# Side-chain changes in a nanobody designed against a YchJ family protein

The nanobody covers a mixed surface of the YchJ family protein from Pedobacter chitinilyticus. Helices and adjoining loops present aromatic, aliphatic and charged side chains, while strands lead into a histidine-bearing C-terminal tail. All structures and effects on binding described here are computed, and none has been tested experimentally.

Target sequence: MICSCSSGKPYAQCCEVYHLKEALPQSAELLMRSRYSAYALHLIDYLWDTTHPAKRQLYNKVDMAQWARANHWLKLEIVSAKKHVVEFKAYYQKGLQQYVHHERSQFKKEKEQWYYFSGDHFH

Starting nanobody: QVQLVESVGGLVQPGDSLRLSCAASGPTFDDYNFAWFRQVPGKEREFVSHIRKSGRTAYADSVEGRFTISRDSAKRTVYLQMNTLAPEDTAAYYCAATQSDSPSYFMVGVYDSWGQGTLVTVSS

Backbone model:
């Protein structure tokens, strides 16, 4: 099975090791790919656990689950990737309508672990 | 795109209550999630409160327990009930809307429709 993060790699050799907590993503980009794949696989605890502790309380797991389950996740395009900033386009479908979520996301590393911190949404 | 118009704000004393309303016109009201943001001159817009299509709500820590967001589909209106107002609540208040169900409801960039803002002043 090819990984839903659009890396072109098999899932077992891409995001699965992170989802099973057998390894930690070593870059902001790898974390972003693993979070996209987690949305596609409805792995809500992974999304929660990889959200920076300072920002978690602004989120709701029910809302995360609802958004993940309501959409068919089509592909991920990485526009640019820097140490702490990843700009991406997430393509998804809800019903018959296709959408693009375009975001420039900030990531922080705490105690050797990368976390999603915030993002700017483009329209 | 939905058009949003906030009610007239006001000048109030500390401890007072004030209710803002946001009238929504245009596309179907029930397809939108709504939020209130506020802005003090020279600062970024700050998240205040959010209400989903489902009726689920969320609040910034600074207002939780004092402010209540609600929506009325029949009147196509979103409300912000502000209780126990303090000088720190002085700001321009903005109603915002989006059709997105993104869990990042506290981020300004999620919202693509905005009211013109209404000033609330809490005197000292």
């Amino acid at each position: 099975m090819i990984c839903s993060c659009s890396s072109g790699k098999p899932y077992a050799q891409c995001c699965e090791v992170y989802h099973l907590k057998e390894a930690l993503p070593q870059s902001a980009e790898l974390l972003m790919r693993s979070r996209y794949s987690a949305y596609a696989l409805h792995l809500i605890d992974y999304l929660w656990d990889t959200t920076h502790p300072a920002k978690r309380q602004l989120y709701n797991k029910v809302d995360m689950a609802q958004w993940a389950r309501a959409n068919h996740w089509l592909k991920l395009e990485i526009v640019s990737a820097k140490k702490h900033v990843v700009e991406f386009k997430a393509y998804y479908q809800k019903g018959l309508q296709q959408y693009v979520h375009h975001e420039r996301s900030q990531f922080k590393k705490e105690k050797e672990q990368w976390y999603y911190f915030s993002g700017d949404h483009f329209h | 795109q939905v058009q949003l118009v906030e009610s007239v704000g006001g000048l109030v004393q500390p401890g007072d209550s004030l209710r803002l309303s946001c009238a929504a016109s245009g596309p179907t009201f029930d397809d939108y999630n709504f939020a209130w943001f506020r802005q003090v001159p020279g600062k970024e817009r700050e998240f205040v409160s959010h209400i989903r299509k489902s009726g689920r709500t969320a609040y910034a820590d600074s207002v939780e327990g004092r402010f209540t967001i609600s929506r009325d589909s029949a009147k196509r209106t979103v409300y912000l009930q502000m209780n126990t107002l303090a000088p720190e609540d002085t700001a321009a208040y903005y109603c915002a809307a989006t059709q997105s169900d993104s869990p990042s409801y506290f981020m300004v960039g999620v919202y693509d429709s905005w009211g013109q803002g209404t000033l609330v002043t809490v005197s000292s």

Residues are numbered sequentially along each chain, without an antibody numbering scheme. In the starting model, CDR3 supplies most of the interface. Its P103, S104, Y105 and F106 meet the patch around target L58, Y59, M64 and W67, while its M107, G109 and D112 follow the target from Y116 to H123. Binder D101 forms a salt bridge with target K94, and R52 and R56 of CDR2 pair with target D63.

Each mutant is made from, and compared with, the working design, meaning the highest-ranked sequence up to that point.

## 1. M to E at position 107

Changing M to E at position 107 in CDR3 is predicted to improve binding. The methionine lies against target Y116, S118 and G119. Glutamate gives up the Y116 contact, keeps the others and adds a hydrogen bond to the backbone of target G119. Elsewhere, binder R56 comes to rest on target N60. A polar group able to engage the strand backbone probably suits this site better than a nonpolar one. E107 is carried forward.

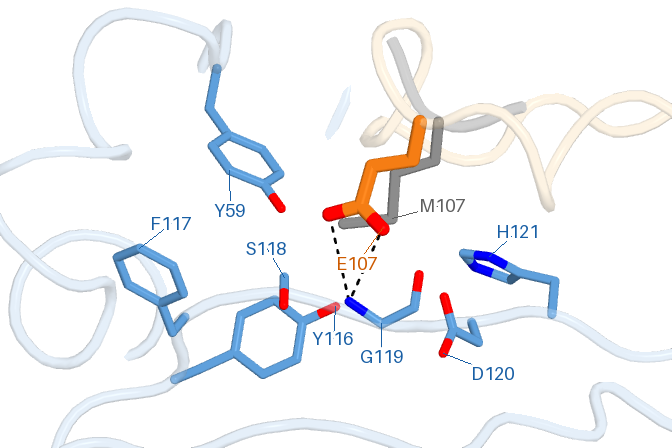
The change of M to E at binder position 107 is shown near target Y116, S118 and G119, with the old side chain gray, the new one orange and target residues blue. Only one of the repeated predictions is pictured each time, with dashes for its possible hydrogen bonds; the discussion ignores those that don't recur across predictions.

## 2. F to D at position 106

With F changed to D at position 106 in CDR3, predicted affinity falls sharply. The phenylalanine ring covers target L58 and Y59, whereas the mutant cannot be placed reliably on the target. In this sequence background, a small charged side chain may leave too little nonpolar surface against that patch. The working design keeps F106.

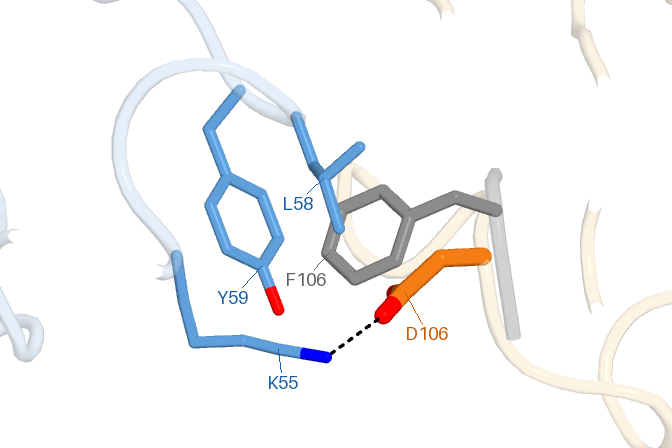
The change of F to D at binder position 106 appears beside target K55, L58 and Y59.

## 3. G to V at position 109

The mutant with G changed to V at position 109 in CDR3 ranks far lower. The glycine backbone forms a hydrogen bond with target H123, and no dependable binding geometry emerges with valine. A branched side chain may crowd the target's tail or disfavor a backbone shape that glycine adopts easily. The change is dropped.

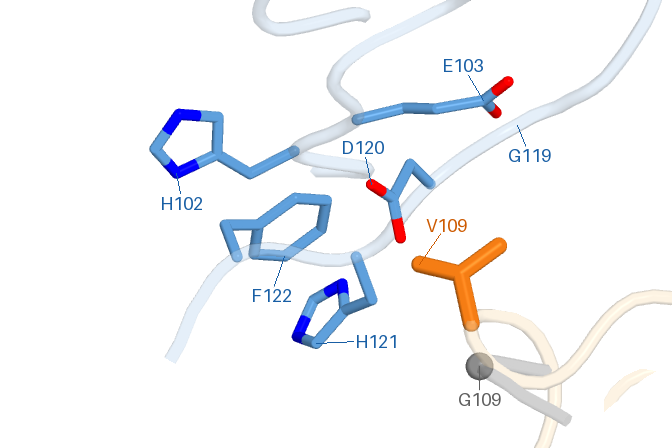
Target D120, H121 and F122 are among the residues drawn around the change of G to V at binder position 109.

## 4. G to D at position 109

Predicted affinity decreases when G is changed to D at position 109. Aspartate preserves the backbone hydrogen bond to target H123 and touches target H121, but brings its negative charge close to target D120. Binder R56 trades its contact with target N60 for a hydrogen bond to target Q66, and binder S102 loses contact with target W67. Charge repulsion and these shifts plausibly outweigh the added contacts, and G109 stays.

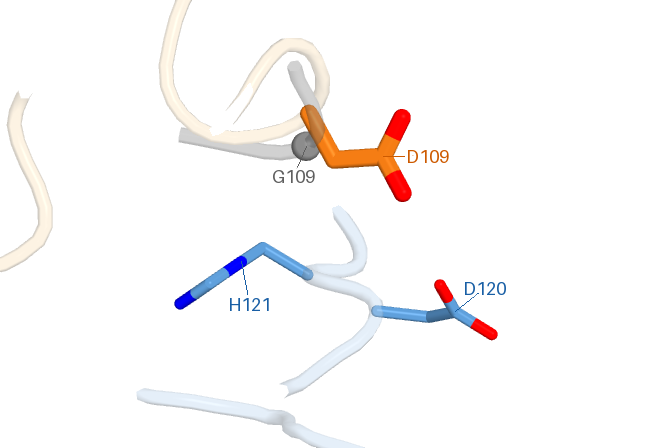
The change of G to D at binder position 109 is drawn with target D120 and H121.

## 5. Y to R at position 105

A change of Y to R at position 105 in CDR3 is predicted to impair binding severely. Tyrosine both rests against target L58 and forms a hydrogen bond with its backbone. The arginine mutant has no well-defined placement, suggesting that a flexible, charged side chain cannot stand in for the ring. Y105 is retained.

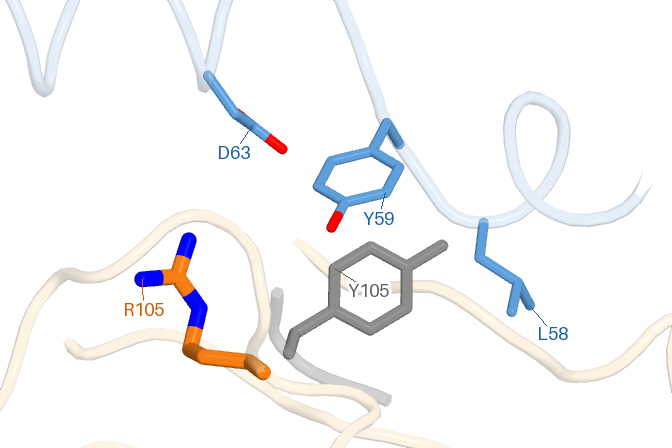
Target L58, Y59 and D63 accompany the change of Y to R at binder position 105.

## 6. E to Q at position 107 and Y to S at position 111

This mutant combines E to Q at position 107 with Y to S at position 111, both in CDR3, and the modelled interface deteriorates greatly. Beforehand, binder E107 lies along target S118 and G119 and bonds to the G119 backbone, while binder Y111 only grazes target H123. The new complex is too uncertain to assign contacts. Either the lost charge or lost aromatic support for the loop could be responsible, and the two cannot be separated. Neither change is kept.

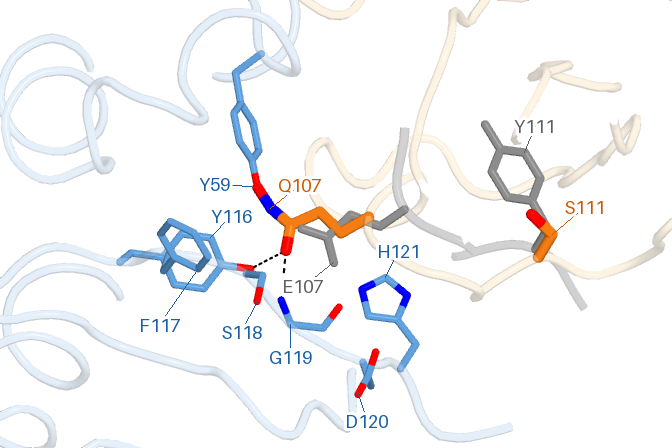
The changes of E to Q at binder position 107 and Y to S at position 111 are shown with target Y59 and Y116 through H121.

## 7. G to L at position 109

Changing G to L at position 109 makes predicted affinity fall steeply. Where glycine gives a backbone hydrogen bond to target H123, leucine yields no trustworthy arrangement of the complex. Together with the valine and aspartate results, this suggests limited room or a need for glycine's flexibility, whatever the side chain's polarity. The working design is unchanged.

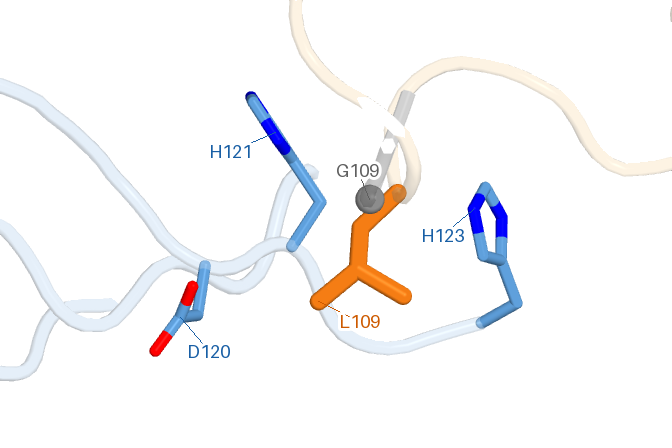
The change of G to L at binder position 109 is seen next to target D120, H121 and H123.

## 8. S to N at position 102

Predicted affinity rises with a change of S to N at position 102 in CDR3. Both side chains sit against target W67, so the contacts offer no clear explanation. The larger, planar amide may simply fit the indole ring better. N102 joins E107 in the working design.

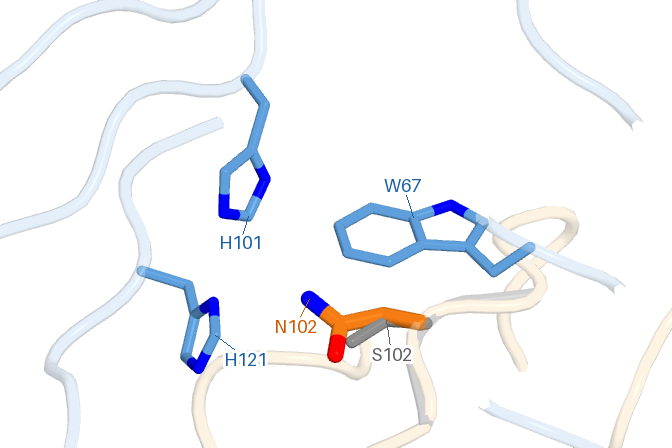
Target W67, H101 and H121 are drawn with the change of S to N at binder position 102.

## 9. V to I at position 110

The change of V to I at position 110 in CDR3 leaves predicted affinity essentially level. Either residue leans on target H121, and the extra carbon appears to add nothing useful. V110 remains.

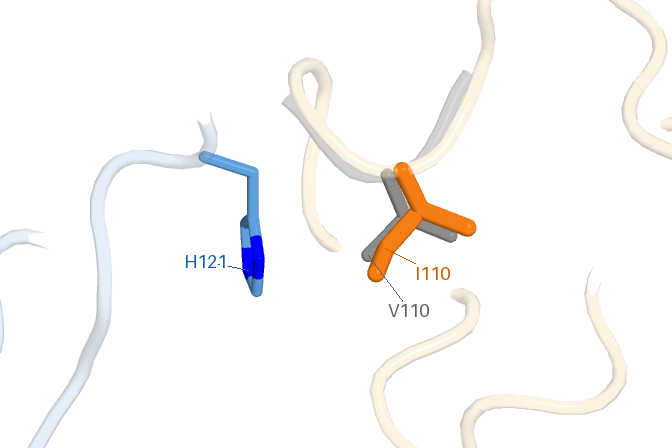
The change of V to I at binder position 110 is shown beside target H121.

## 10. S to W at position 104 and F to D at position 106

When S to W at position 104 is paired with F to D at position 106, the modelled interface improves. In this stretch of CDR3, serine offers a hydrogen bond to target Y59. Tryptophan instead nestles against target Y59, M64 and Y116 and forms a hydrogen bond with target Y39. Aspartate retains the phenylalanine's contacts with target L58 and Y59, adding a hydrogen bond to Y59 and a salt bridge to target K55.

Nearby, binder Y105 gains contact with target Y59 as binder P103 loses it. Binder E107 gains a hydrogen bond to target Y116, although it also nears the like charge of target E103. Target K94 loses both its salt bridge with binder D101 and its unfavorable proximity to binder K53.

D106 ranks far lower in mutant 2, which lacks W104 and N102. One reading is that tryptophan supplies the nonpolar anchor, freeing position 106 for polar interactions, but no mutant isolates W104. Both changes are carried forward.

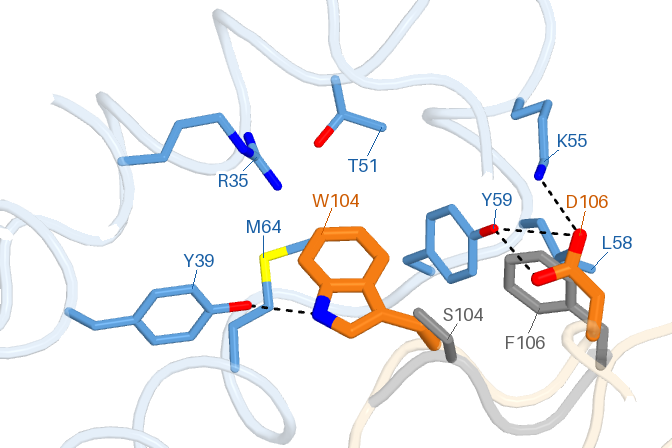
The changes of S to W at binder position 104 and F to D at position 106 appear among target Y39, K55, L58, Y59 and M64.

## 11. D to I at position 112

With D changed to I at position 112 in CDR3, the mutant ranks about the same. Although D112 touches target H123 in the starting model, it has no persistent target contact in the working design, and isoleucine makes none either. This probably accounts for the tolerance. D112 is kept.

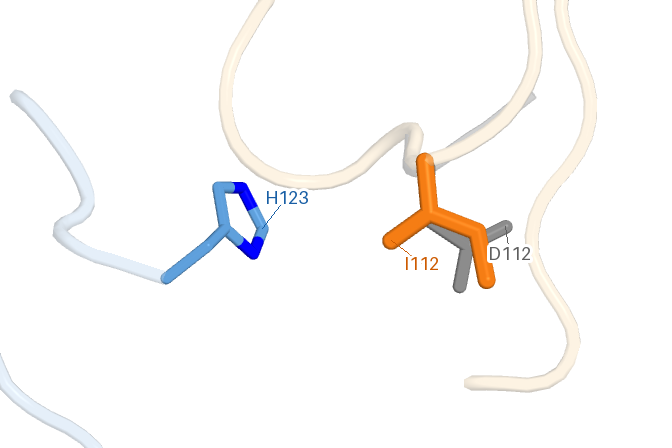
Target H123 is drawn with the change of D to I at binder position 112.

## 12. G to R at position 109

Changing G to R at position 109 is predicted to impair binding greatly. The glycine backbone now forms hydrogen bonds with both target H121 and H123, while the arginine mutant settles into no reliable position. A positive charge brings no evident benefit despite the nearby target D120, again suggesting a constraint of space or backbone shape. G109 is retained.

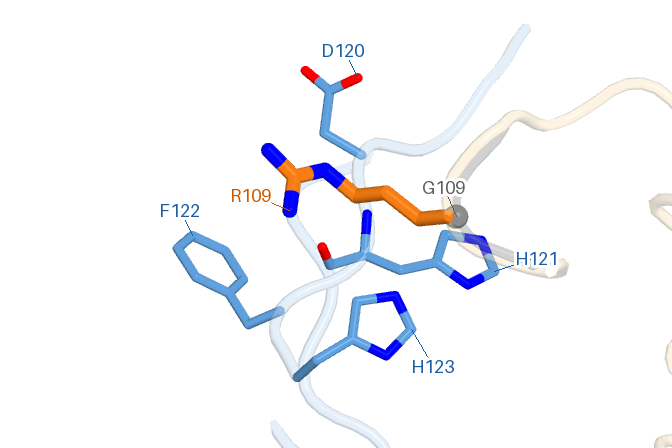
The mutant with G changed to R at binder position 109 is overlaid on the earlier design's pose, near target D120, H121, F122 and H123.

## 13. D to S at position 101

Predicted affinity decreases steeply on changing D to S at position 101 in CDR3. In the working design, the aspartate only brushes target Q66 and W67, yet the serine mutant's placement is uncertain. Such slight contacts do not explain the loss, although a role in shaping the loop is possible. D101 stays.

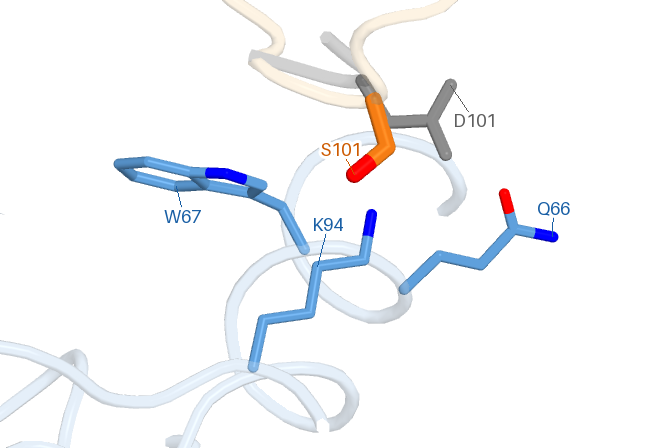
The change of D to S at binder position 101 is shown with target Q66, W67 and K94.

## 14. P to V at position 103

The mutant carrying P to V at position 103 in CDR3 ranks much lower. Proline fits against target D63, M64 and W67, and valine gives no credible model of the complex. Since both are small and nonpolar, proline's ring shape and backbone restraint are probably what matter. The change is discarded.

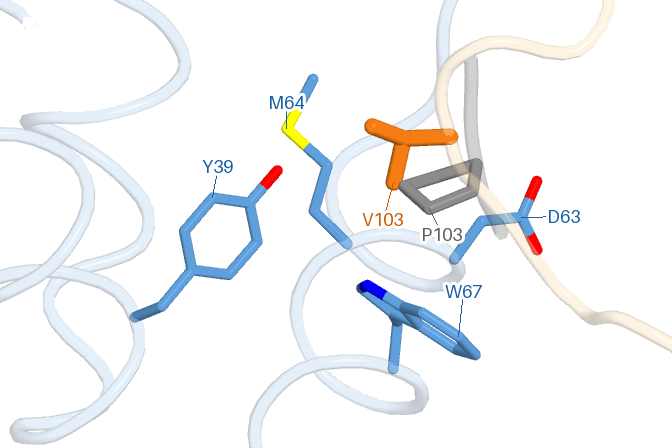
The mutant with P changed to V at binder position 103 is superimposed on the earlier design's pose, beside target Y39, D63, M64 and W67.

## 15. T to D at position 98 and D to I at position 112

Combining T to D at position 98 with D to I at position 112 causes a large fall in predicted affinity. These positions, at opposite ends of CDR3, make no lasting target contact before or after, so the contacts give no explanation. Because I112 alone is about neutral, D98 or the combination is the likely cause, perhaps by disturbing the base of the loop. Neither change is adopted.

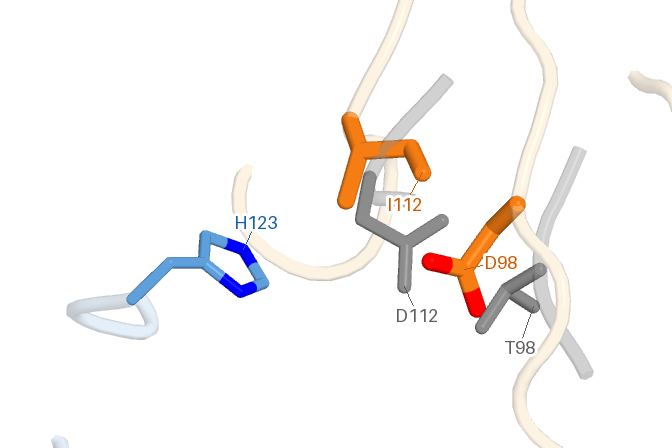
The changes of T to D at binder position 98 and D to I at position 112 are drawn with target H123.

## The resulting design

Mutant 10 is the best overall. It carries S to N at position 102, S to W at position 104, F to D at position 106 and M to E at position 107. It ranks far higher than the starting nanobody, although its interface is predicted with only moderate confidence.

Final nanobody: QVQLVESVGGLVQPGDSLRLSCAASGPTFDDYNFAWFRQVPGKEREFVSHIRKSGRTAYADSVEGRFTISRDSAKRTVYLQMNTLAPEDTAAYYCAATQSDNPWYDEVGVYDSWGQGTLVTVSS

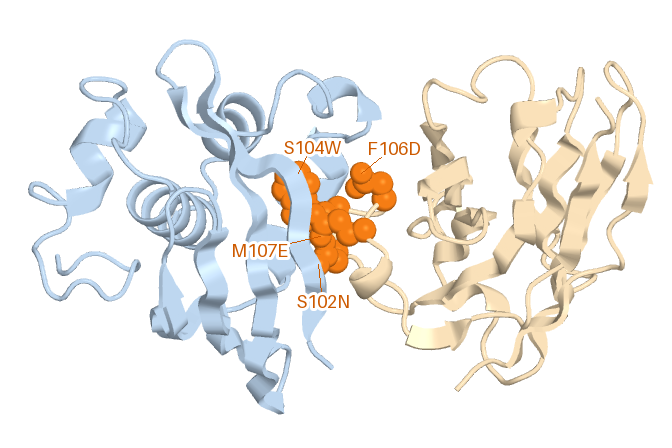
The whole final complex shows the target in pale blue and the binder in pale orange, with side chains that differ from the start as orange spheres.

## What the predictions favor

The modelled interface rests mainly on binder positions 102 to 109. Against the target's helical patch, the predictions favor an amide at 102, proline at 103 and aromatic side chains that can form hydrogen bonds at 104 and 105. Aspartate at 106 pairs with target K55, but is favored only in the design that also has N102 and W104. Along the target's last strand and tail, glutamate is preferred at 107 and glycine at 109. Binder R52 and R56 add salt bridges to target D63, and framework F47 touches target L58.

The predictions argue against adding a side chain at binder position 109, replacing P103 or Y105, or removing the ring at 106 on its own. They also favor keeping binder D101, T98 and the E107 and Y111 pair, though the evidence for all but D101 comes from combined changes. Isoleucine at 110 or 112 is tolerated without predicted gain.